# Side-chain swaps in a minibinder for FMN reductase

The target is FMN reductase (NADPH) from Actinomycetes.

Target sequence: MSPATLSLVAVNAGLGDPSSTRLLVDRLIEATADEFAGRPAAELSVEVIDLRDLAVDIARSLTTGFAVGDLRAALDAVHGAHGLIVATPVFNASYSGLFKSFFDLVDVDRMQGTPVLIGATGGSPRHSMVLDHAVRPLFSYLRAVVLPTGVYAAAEDWAGTSGDTALLSDRIRRAARELATAVRATENIAGVQVSVRGSEGSEADASSGGPFGEVARRSALEAAGIANFAKLLGDNH

Starting binder sequence: GQEAEDRLVAALAALFRKAIDEDAADAAADGLFKEISEEEDRRQWQELLLGILREVLWQSGYSDEAIDRIVRRVRAKLAQ

Backbone model:
């Protein structure tokens, strides 16, 4: 049994309903979920956060310093994600203000090490540079592990014209494979680390606390982005 | 100790080599090397995995010096 459910969280900054940005998010989720299909020990939890539904709460939180309700839940989901998909429409040659405002509320220490697939949508193919000029630097500053392949979808990619749709589909598949592998690598590295530390048994390596093997398990859970749930509930005797 | 670190480095290098080989096989089967070469894809994938390793070690309480050393050693083994 996979001991943990893997959490995939997607942040959609699209404002429309329907939204081309949400359509891109849905395609990225489907492709990423396909990479996990057929893995009997793995269970994937998928959550989509539509920032348009949080816009007023985001603005309020920026001025008050507190996040409650659905915004708090959204921030907690992002902080707990094993893999993160983020997508923004291009506004004024950059990410949207709503996109930036939401990520101004995340805890940098909770974003560190999170694999992030970046995406954007716009009216023109020439705006694809937004991924490298604006979106990637933002998440690199947050110390996330930004995947090499970002996905940009122009308006013509949705119009049903041939050729361009195939290229978008190929890029979506590559980005999804990167995300799925990065999420698995985080879990696999933590497992290797726990196995090696257990064979050594050193107290110096276990500076974080209790007399049980929970130190190694806690580190693995934190490295995988999984909250140190067992520690918060108190370790049973 | 040095013996535990040696084992960690060897196990991580083996893990990463397997993941890189699997990605390259999947990418080739899917025709994804049209835009970049397989060698370039392997290098990008290697650096992604090493970046993740750095963050996992940091969250596990390793010092920056130990992290740099372990990452350097894993990278060297992958080049072999």
């Amino acid at each position: 049994m996979s001991p943990a459910t893997l959490s995939l969280v997607a942040v959609n900054a699209g404002l429309g309903d329907p939204s081309s940005t949400r359509l891109l998010v849905d395609r990225l989720i489907e492709a990423t979920a396909d990479e996990f299909a057929g893995r009997p020990a793995a269970e994937l939890s998928v959550e989509v956060i539509d920032l348009r539904d949080l816009a007023v709460d985001i603005a309020r939180s920026l001025t008050t310093g507190f996040a409650v309700g659905d915004l708090r839940a959204a921030l907690d989901a992002v902080h707990g994600a094993h893999g993160l998909i983020v997508a923004t429409p291009v506004f004024n040659a950059s990410y949207s203000g709503l996109f930036k405002s939401f990520f101004d509320l995340v805890d940098v220490d909770r974003m560190q090490g999170t694999p992030v697939l970046i995406g954007a949508t716009g009216g023109s193919p020439r705006h694809s540079m937004v991924l490298d000029h604006a979106v990637r630097p933002l998440f690199s500053y947050l110390r996330a592990v930004v995947l090499p392949t970002g996905v940009y979808a122009a308006a013509e990619d949705w119009a049903g014209t041939s050729g361009d749709t195939a290229l978008l589909s190929d890029r979506i598949r590559r980005a999804a494979r990167e995300l799925a592998t990065a999420v698995r690598a985080t879990e696999n590295i933590a497992g290797v680390q726990v196995s090696v530390r257990g064979s050594e048994g050193s107290e110096a390596d276990a500076s974080s606390g209790g007399p049980f093997g929970e130190v190694a398990r806690r580190s693995a859970l934190e490295a995988a982005g999984i909250a140190n749930f067992a520690k918060l509930l108190g370790d049973n005797h | 100790g040095q013996e535990a670190e040696d084992r960690l480095v060897a196990a991580l290098a083996a893990l990463f080599r397997k993941a890189i080989d699997e990605d390259a096989a999947d990418a080739a089967a899917d025709g994804l090397f049209k835009e970049i070469s397989e060698e370039e894809d392997r290098r990008q994938w290697q650096e992604l995995l090493l970046g993740i390793l750095r963050e996992v070690l940091w969250q596990s309480g390793y010092s920056d010096e130990a992290i740099d050393r372990i990452v350097r050693r894993v990278r060297a083994k992958l080049a072999q």

Every structure and binding effect described here is computed, not measured.

## The two helices around target Ile189 and Val196

Is F16E, which replaces a phenylalanine in the binder's first helix resting on target Ile189, a gain or a loss for binding?

Seemingly a large loss: the prediction no longer places the binder reliably. Glutamate probably removes a hydrophobic contact and brings a charge against a surface that cannot compensate it. The starting design remains the baseline, the best design so far.

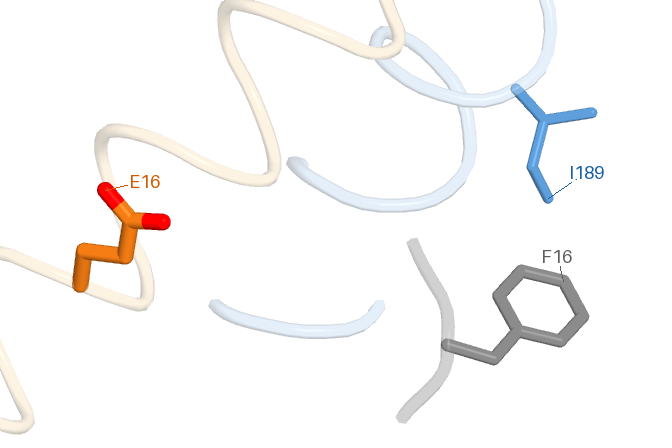
F16E laid onto the earlier pose, with the old side chain in gray, the new one in orange and target Ile189 in blue. Each close-up shows one of several predicted models, with close polar atoms joined by dashes; the text counts only contacts that most of the models share.

Binder Leu8, in the same helix, touches target Val196. Does L8F make the binder less effective?

No, it is predicted to be about equally effective, and the baseline stands. Phe8 also reaches target Val192 and Gln193, but binder Ala4 loses target Glu200 and binder Glu55 trades packing partners, so the changes may cancel.

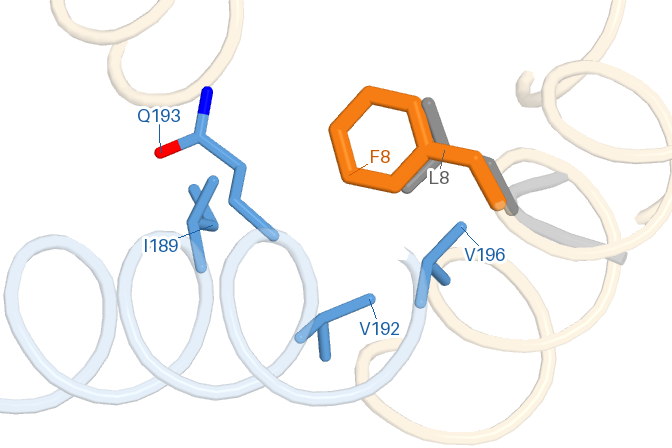
L8F beside target Ile189, Val192, Gln193 and Val196.

The binder's loop residue Leu32 lies against target Asp170 and Arg174. In its second helix, Val56 meets target Thr186 and Ile189, while Gln59 grazes target Gln112 and Ala223. Does L32D/V56W/Q59V do anything to binding at all?

Yes, it greatly weakens predicted binding and is dropped. With no dependable pose, the cause is uncertain. Tryptophan may be too bulky for the valine's place, but the other swaps could share the blame.

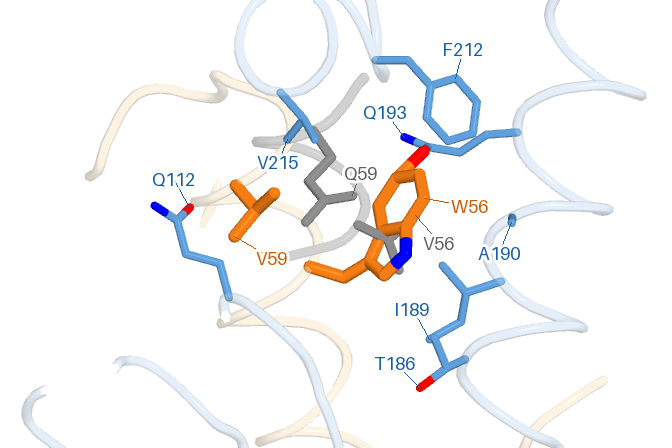
V56W and Q59V with target residues including Gln112, Thr186 and Ile189.

## The target loops at Gln112 and Pro148

Binder Glu55, in the second helix, hydrogen-bonds to target Gln112 and leans on it and Gly113. What is E55R likely to do to binding?

Likely enhance it, and by a large predicted margin. The pose shifts, and Arg55 hydrogen-bonds to target Thr114 and to the backbone of target His79, Arg110 and Gln112. Arginine's long reach and hydrogen-bond donors probably suit backbone carbonyls that glutamate cannot satisfy. Binder Ile52 and Val56 also gain target Pro115 and Ala190, respectively. This candidate becomes the baseline.

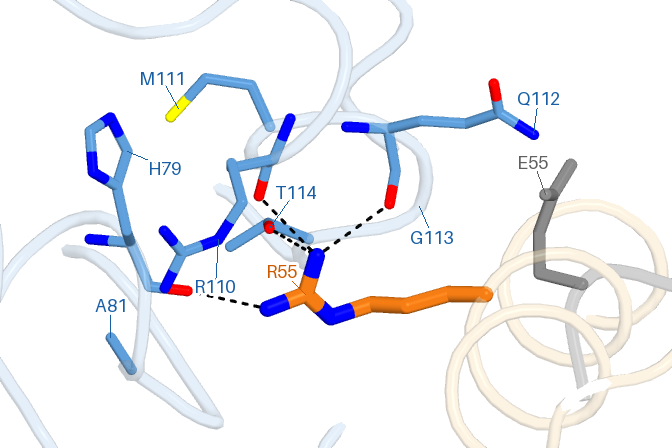
E55R with target residues including His79, Arg110, Gln112 and Thr114.

Binder Asp41, early in the second helix, has no lasting contact with the target. Does D41Y impair binding?

No, computed binding is left about as it was, and the swap is not kept. Tyr41 settles against target Pro148 and hydrogen-bonds to target Arg174 and Glu178. Such bonds may do little more than replace bonds to water.

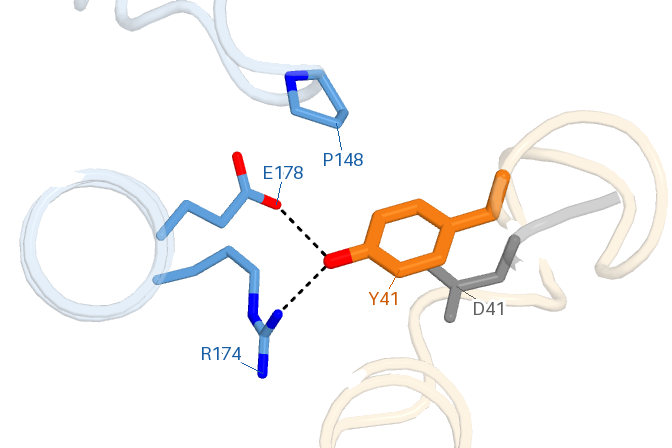
D41Y beside target Pro148, Arg174 and Glu178.

Binder Asp23, in the first helix, lacks a steady partner just as Asp41 does, while Leu48 in the second touches target Val145 and Pro148. Would you call D23M/D41Y/L48I a gain or a loss?

A gain, by the prediction. Met23 lies against target Glu178 and Thr181, Tyr41 meets target Pro148 and hydrogen-bonds to Glu178, and Ile48 adds target Leu147. Binder Trp45 also reaches target Ala182. Broader packing is the likely reason. Since D41Y alone is neutral, the other swaps or the combination presumably matter. All three enter the baseline.

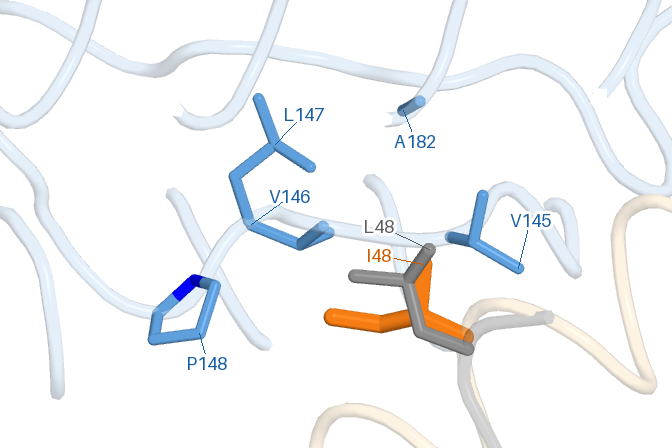
L48I beside target Val145, Val146, Leu147, Pro148 and Ala182.

## The central patch and its edges

In the binder, Ala4 of the first helix touches target Glu200. Trp45 covers target Pro148, Glu178, Thr181 and Ala182, and Ile52 nestles among target Pro115, Val145, Ala182, Thr186 and Ile189. Does A4K/W45Y/I52A render the binder less effective?

Yes, far less effective as modelled, so the baseline holds. Lys4 forms a salt bridge with target Glu200, but Tyr45 keeps only target Thr181, and Ala52 hardly reaches the surface. Lost central packing probably outweighs the new charge pair, though no swap is isolated here.

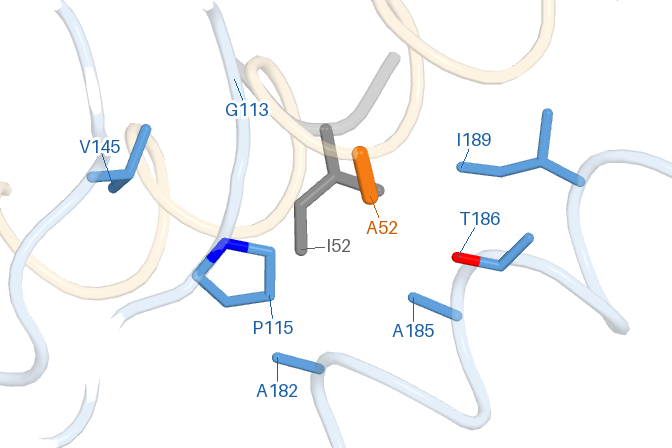
I52A with target residues including Pro115, Val145, Ala182, Thr186 and Ile189.

Does A4R, replacing only the binder alanine next to target Glu200, do anything to binding?

Not really; it is predicted to be neutral and is left out. Arg4 touches target Val196, and both it and binder Arg7 form salt bridges with target Glu200. Repulsion from nearby target Arg197 may offset the benefit.

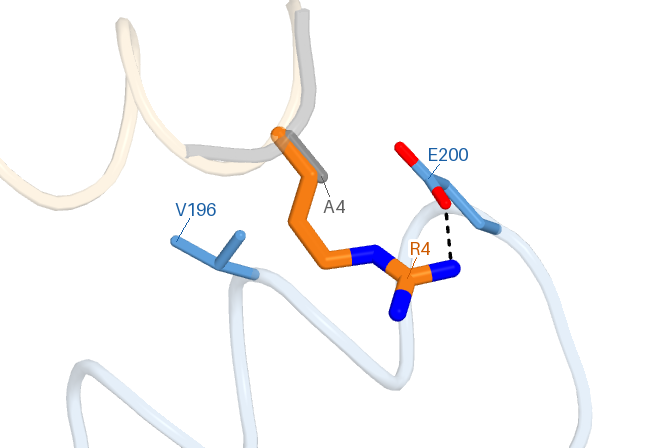
A4R beside target Val196 and Glu200.

Binder Asp26, in the first helix, only brushes target Arg177. What is D26A likely to do?

Likely nothing, according to the prediction, and the baseline is unchanged. Ala26 makes equally faint contact, which suggests that the aspartate's charge contributes little.

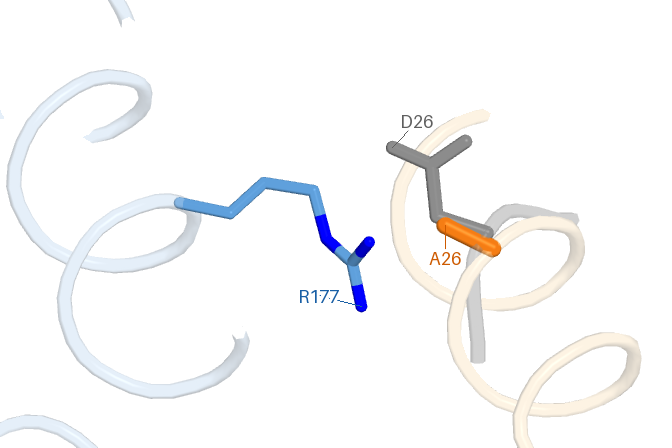
D26A beside target Arg177.

Binder Tyr62, in a loop after the second helix, rests on target Gln193. Does Y62F impair binding?

No, predicted binding stays intact without improving, so tyrosine remains. Phe62 instead meets target Phe229 and Leu233. These hydrophobic partners suit a ring without a hydroxyl, but the exchange appears to be an even one.

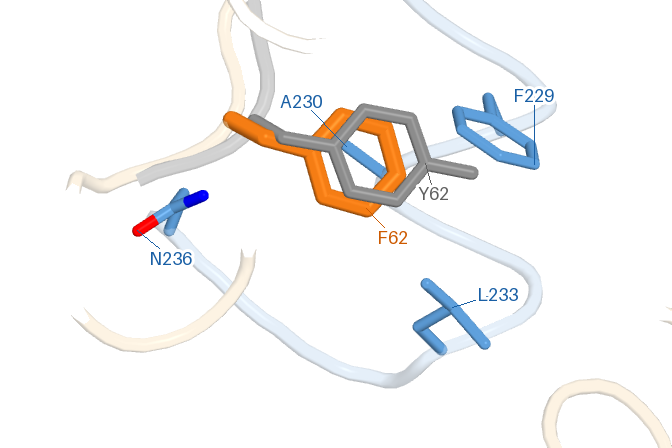
Y62F, with the old binder laid onto the new pose, near target Phe229, Ala230, Leu233 and Asn236.

Binder Arg7 hydrogen-bonds to target Ser199, Asp26 skims target Arg177, and the binder's loop residue Glu35 has no steady partner in this baseline. Is R7E/D26A/E35Y a gain or a loss?

Seemingly neither: the prediction is a wash, and nothing is carried forward. Glu7 gives up the hydrogen bond and touches target Val196, Ala26 stays marginal, and Tyr35 finds no regular contact. These peripheral side chains probably bear little of the load.

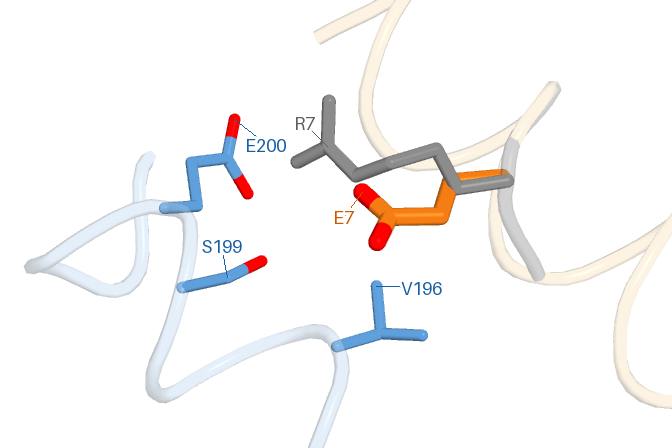
R7E beside target Val196, Ser199 and Glu200.

Binder Asp30, late in the first helix, forms a salt bridge with target Arg177. Does D30E make the binder less effective?

No, it is computed to be about as effective, and Asp30 stays. Glu30 keeps the bridge, which apparently tolerates a longer acidic side chain.

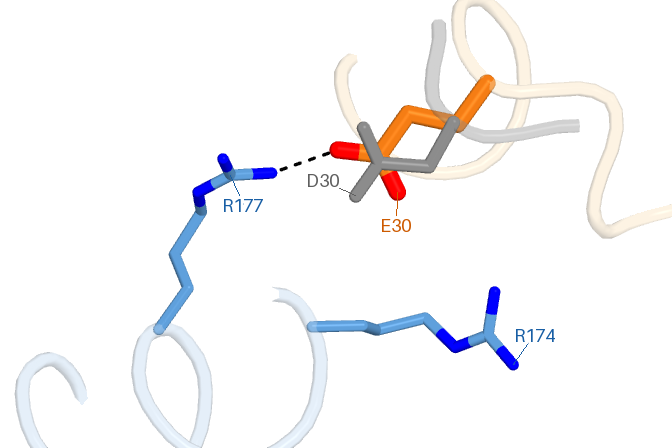
D30E beside target Arg174 and Arg177.

## The surface from target Pro148 to Ile189

Binder Tyr41 engages target Pro148 and Glu178, Ile48 touches target Val145, Leu147 and Pro148, and Asp26 just reaches target Arg177. Does D26K/Y41I/I48L have any effect on binding?

Yes, it weakens predicted binding, and the candidate is set aside. Ile41 makes no stable contact, Leu48 lets go of target Leu147, and Lys26 puts a positive charge near target Arg177. Binder Gln44 and Trp45 also lose some packing. Thinner coverage of the target loop and charge repulsion could both contribute.

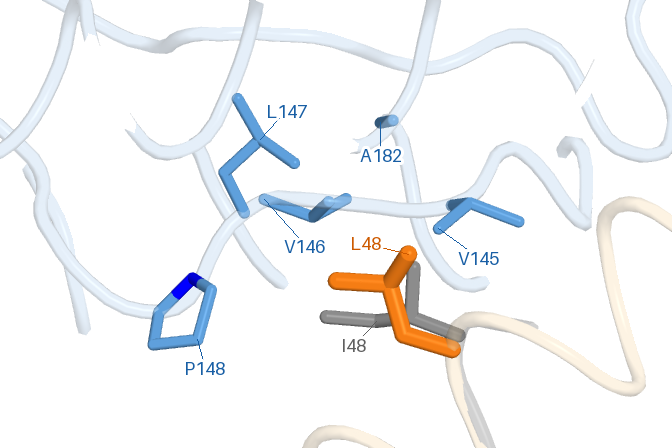
I48L beside target Val145, Val146, Leu147, Pro148 and Ala182.

Binder Leu15, in the first helix, sits against target Asn188 and Ile189. What is L15F likely to do to binding?

Next to nothing is expected, so leucine stays. Phe15 adds target Ala185 while binder Leu8 loses target Val196, perhaps just redistributing contact along the helix.

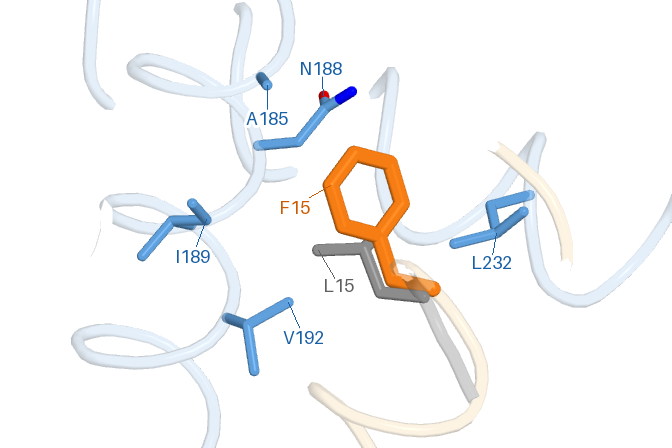
L15F with target residues including Ala185, Asn188 and Ile189.

In the binder's second helix, Ile48 lies on the target loop around Leu147, Ile52 fills the patch between target Val145 and Ile189, and Leu53 also touches that isoleucine. Does I48W/I52Y/L53F impair binding?

Yes, predicted binding is severely impaired, and the baseline is retained. No trustworthy pose emerges. The larger aromatic side chains probably overcrowd a closely fitted surface, although their separate effects are unknown.

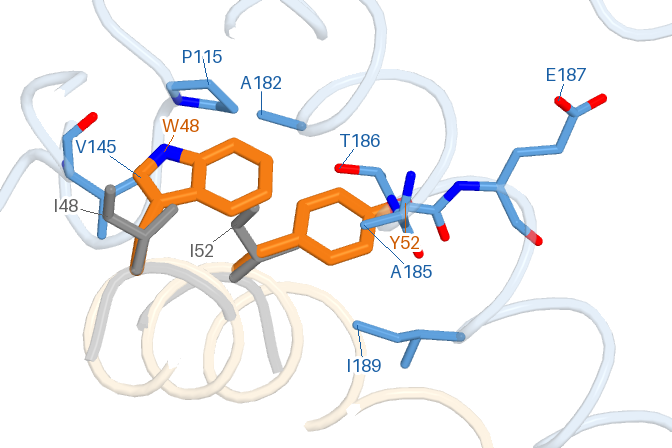
I52Y and I48W laid onto the earlier pose, with target residues including Pro115, Val145, Ala182 and Ile189.

## The whole interface

The best design overall carries D23M/D41Y/L48I/E55R and is predicted to bind far better than the start.

Its sequence: GQEAEDRLVAALAALFRKAIDEMAADAAADGLFKEISEEEYRRQWQEILLGILRRVLWQSGYSDEAIDRIVRRVRAKLAQ

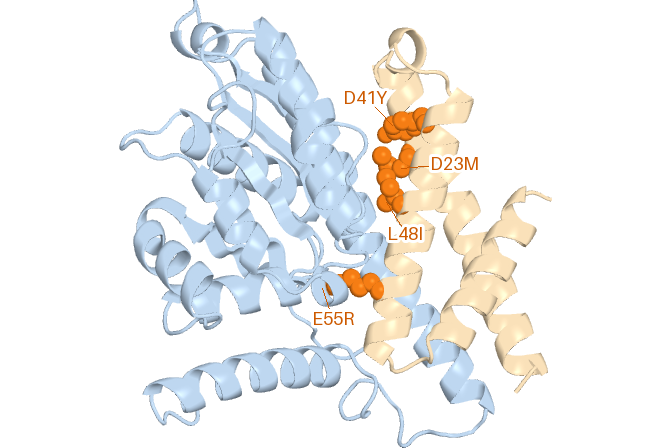
The final complex, with the target in pale blue, the binder in pale orange and side chains that differ from the start as orange spheres.

What does this target want from a binder?

The predictions favor a fitted hydrophobic face. Binder Leu12, Leu15, Phe16, Ile52, Leu53 and Val56 surround target Ile189, while binder Trp45 and Ile48 extend the packing to target Pro148. The clearest single gain comes from arginine at binder position 55, which offers hydrogen bonds to the target backbone around Gln112. Binder Met23, Tyr41 and Ile48 are favored as a group.

There is latitude elsewhere: phenylalanine serves as well as leucine at binder position 8 or 15, either acid at 30 pairs with target Arg177, and position 4 or 62 can gain new contacts without predicted benefit. The predictions disfavor glutamate at binder position 16, along with combinations that shrink 45 and 52, strip contacts from 41 and 48, or put large aromatics at 48, 52, 53 or 56.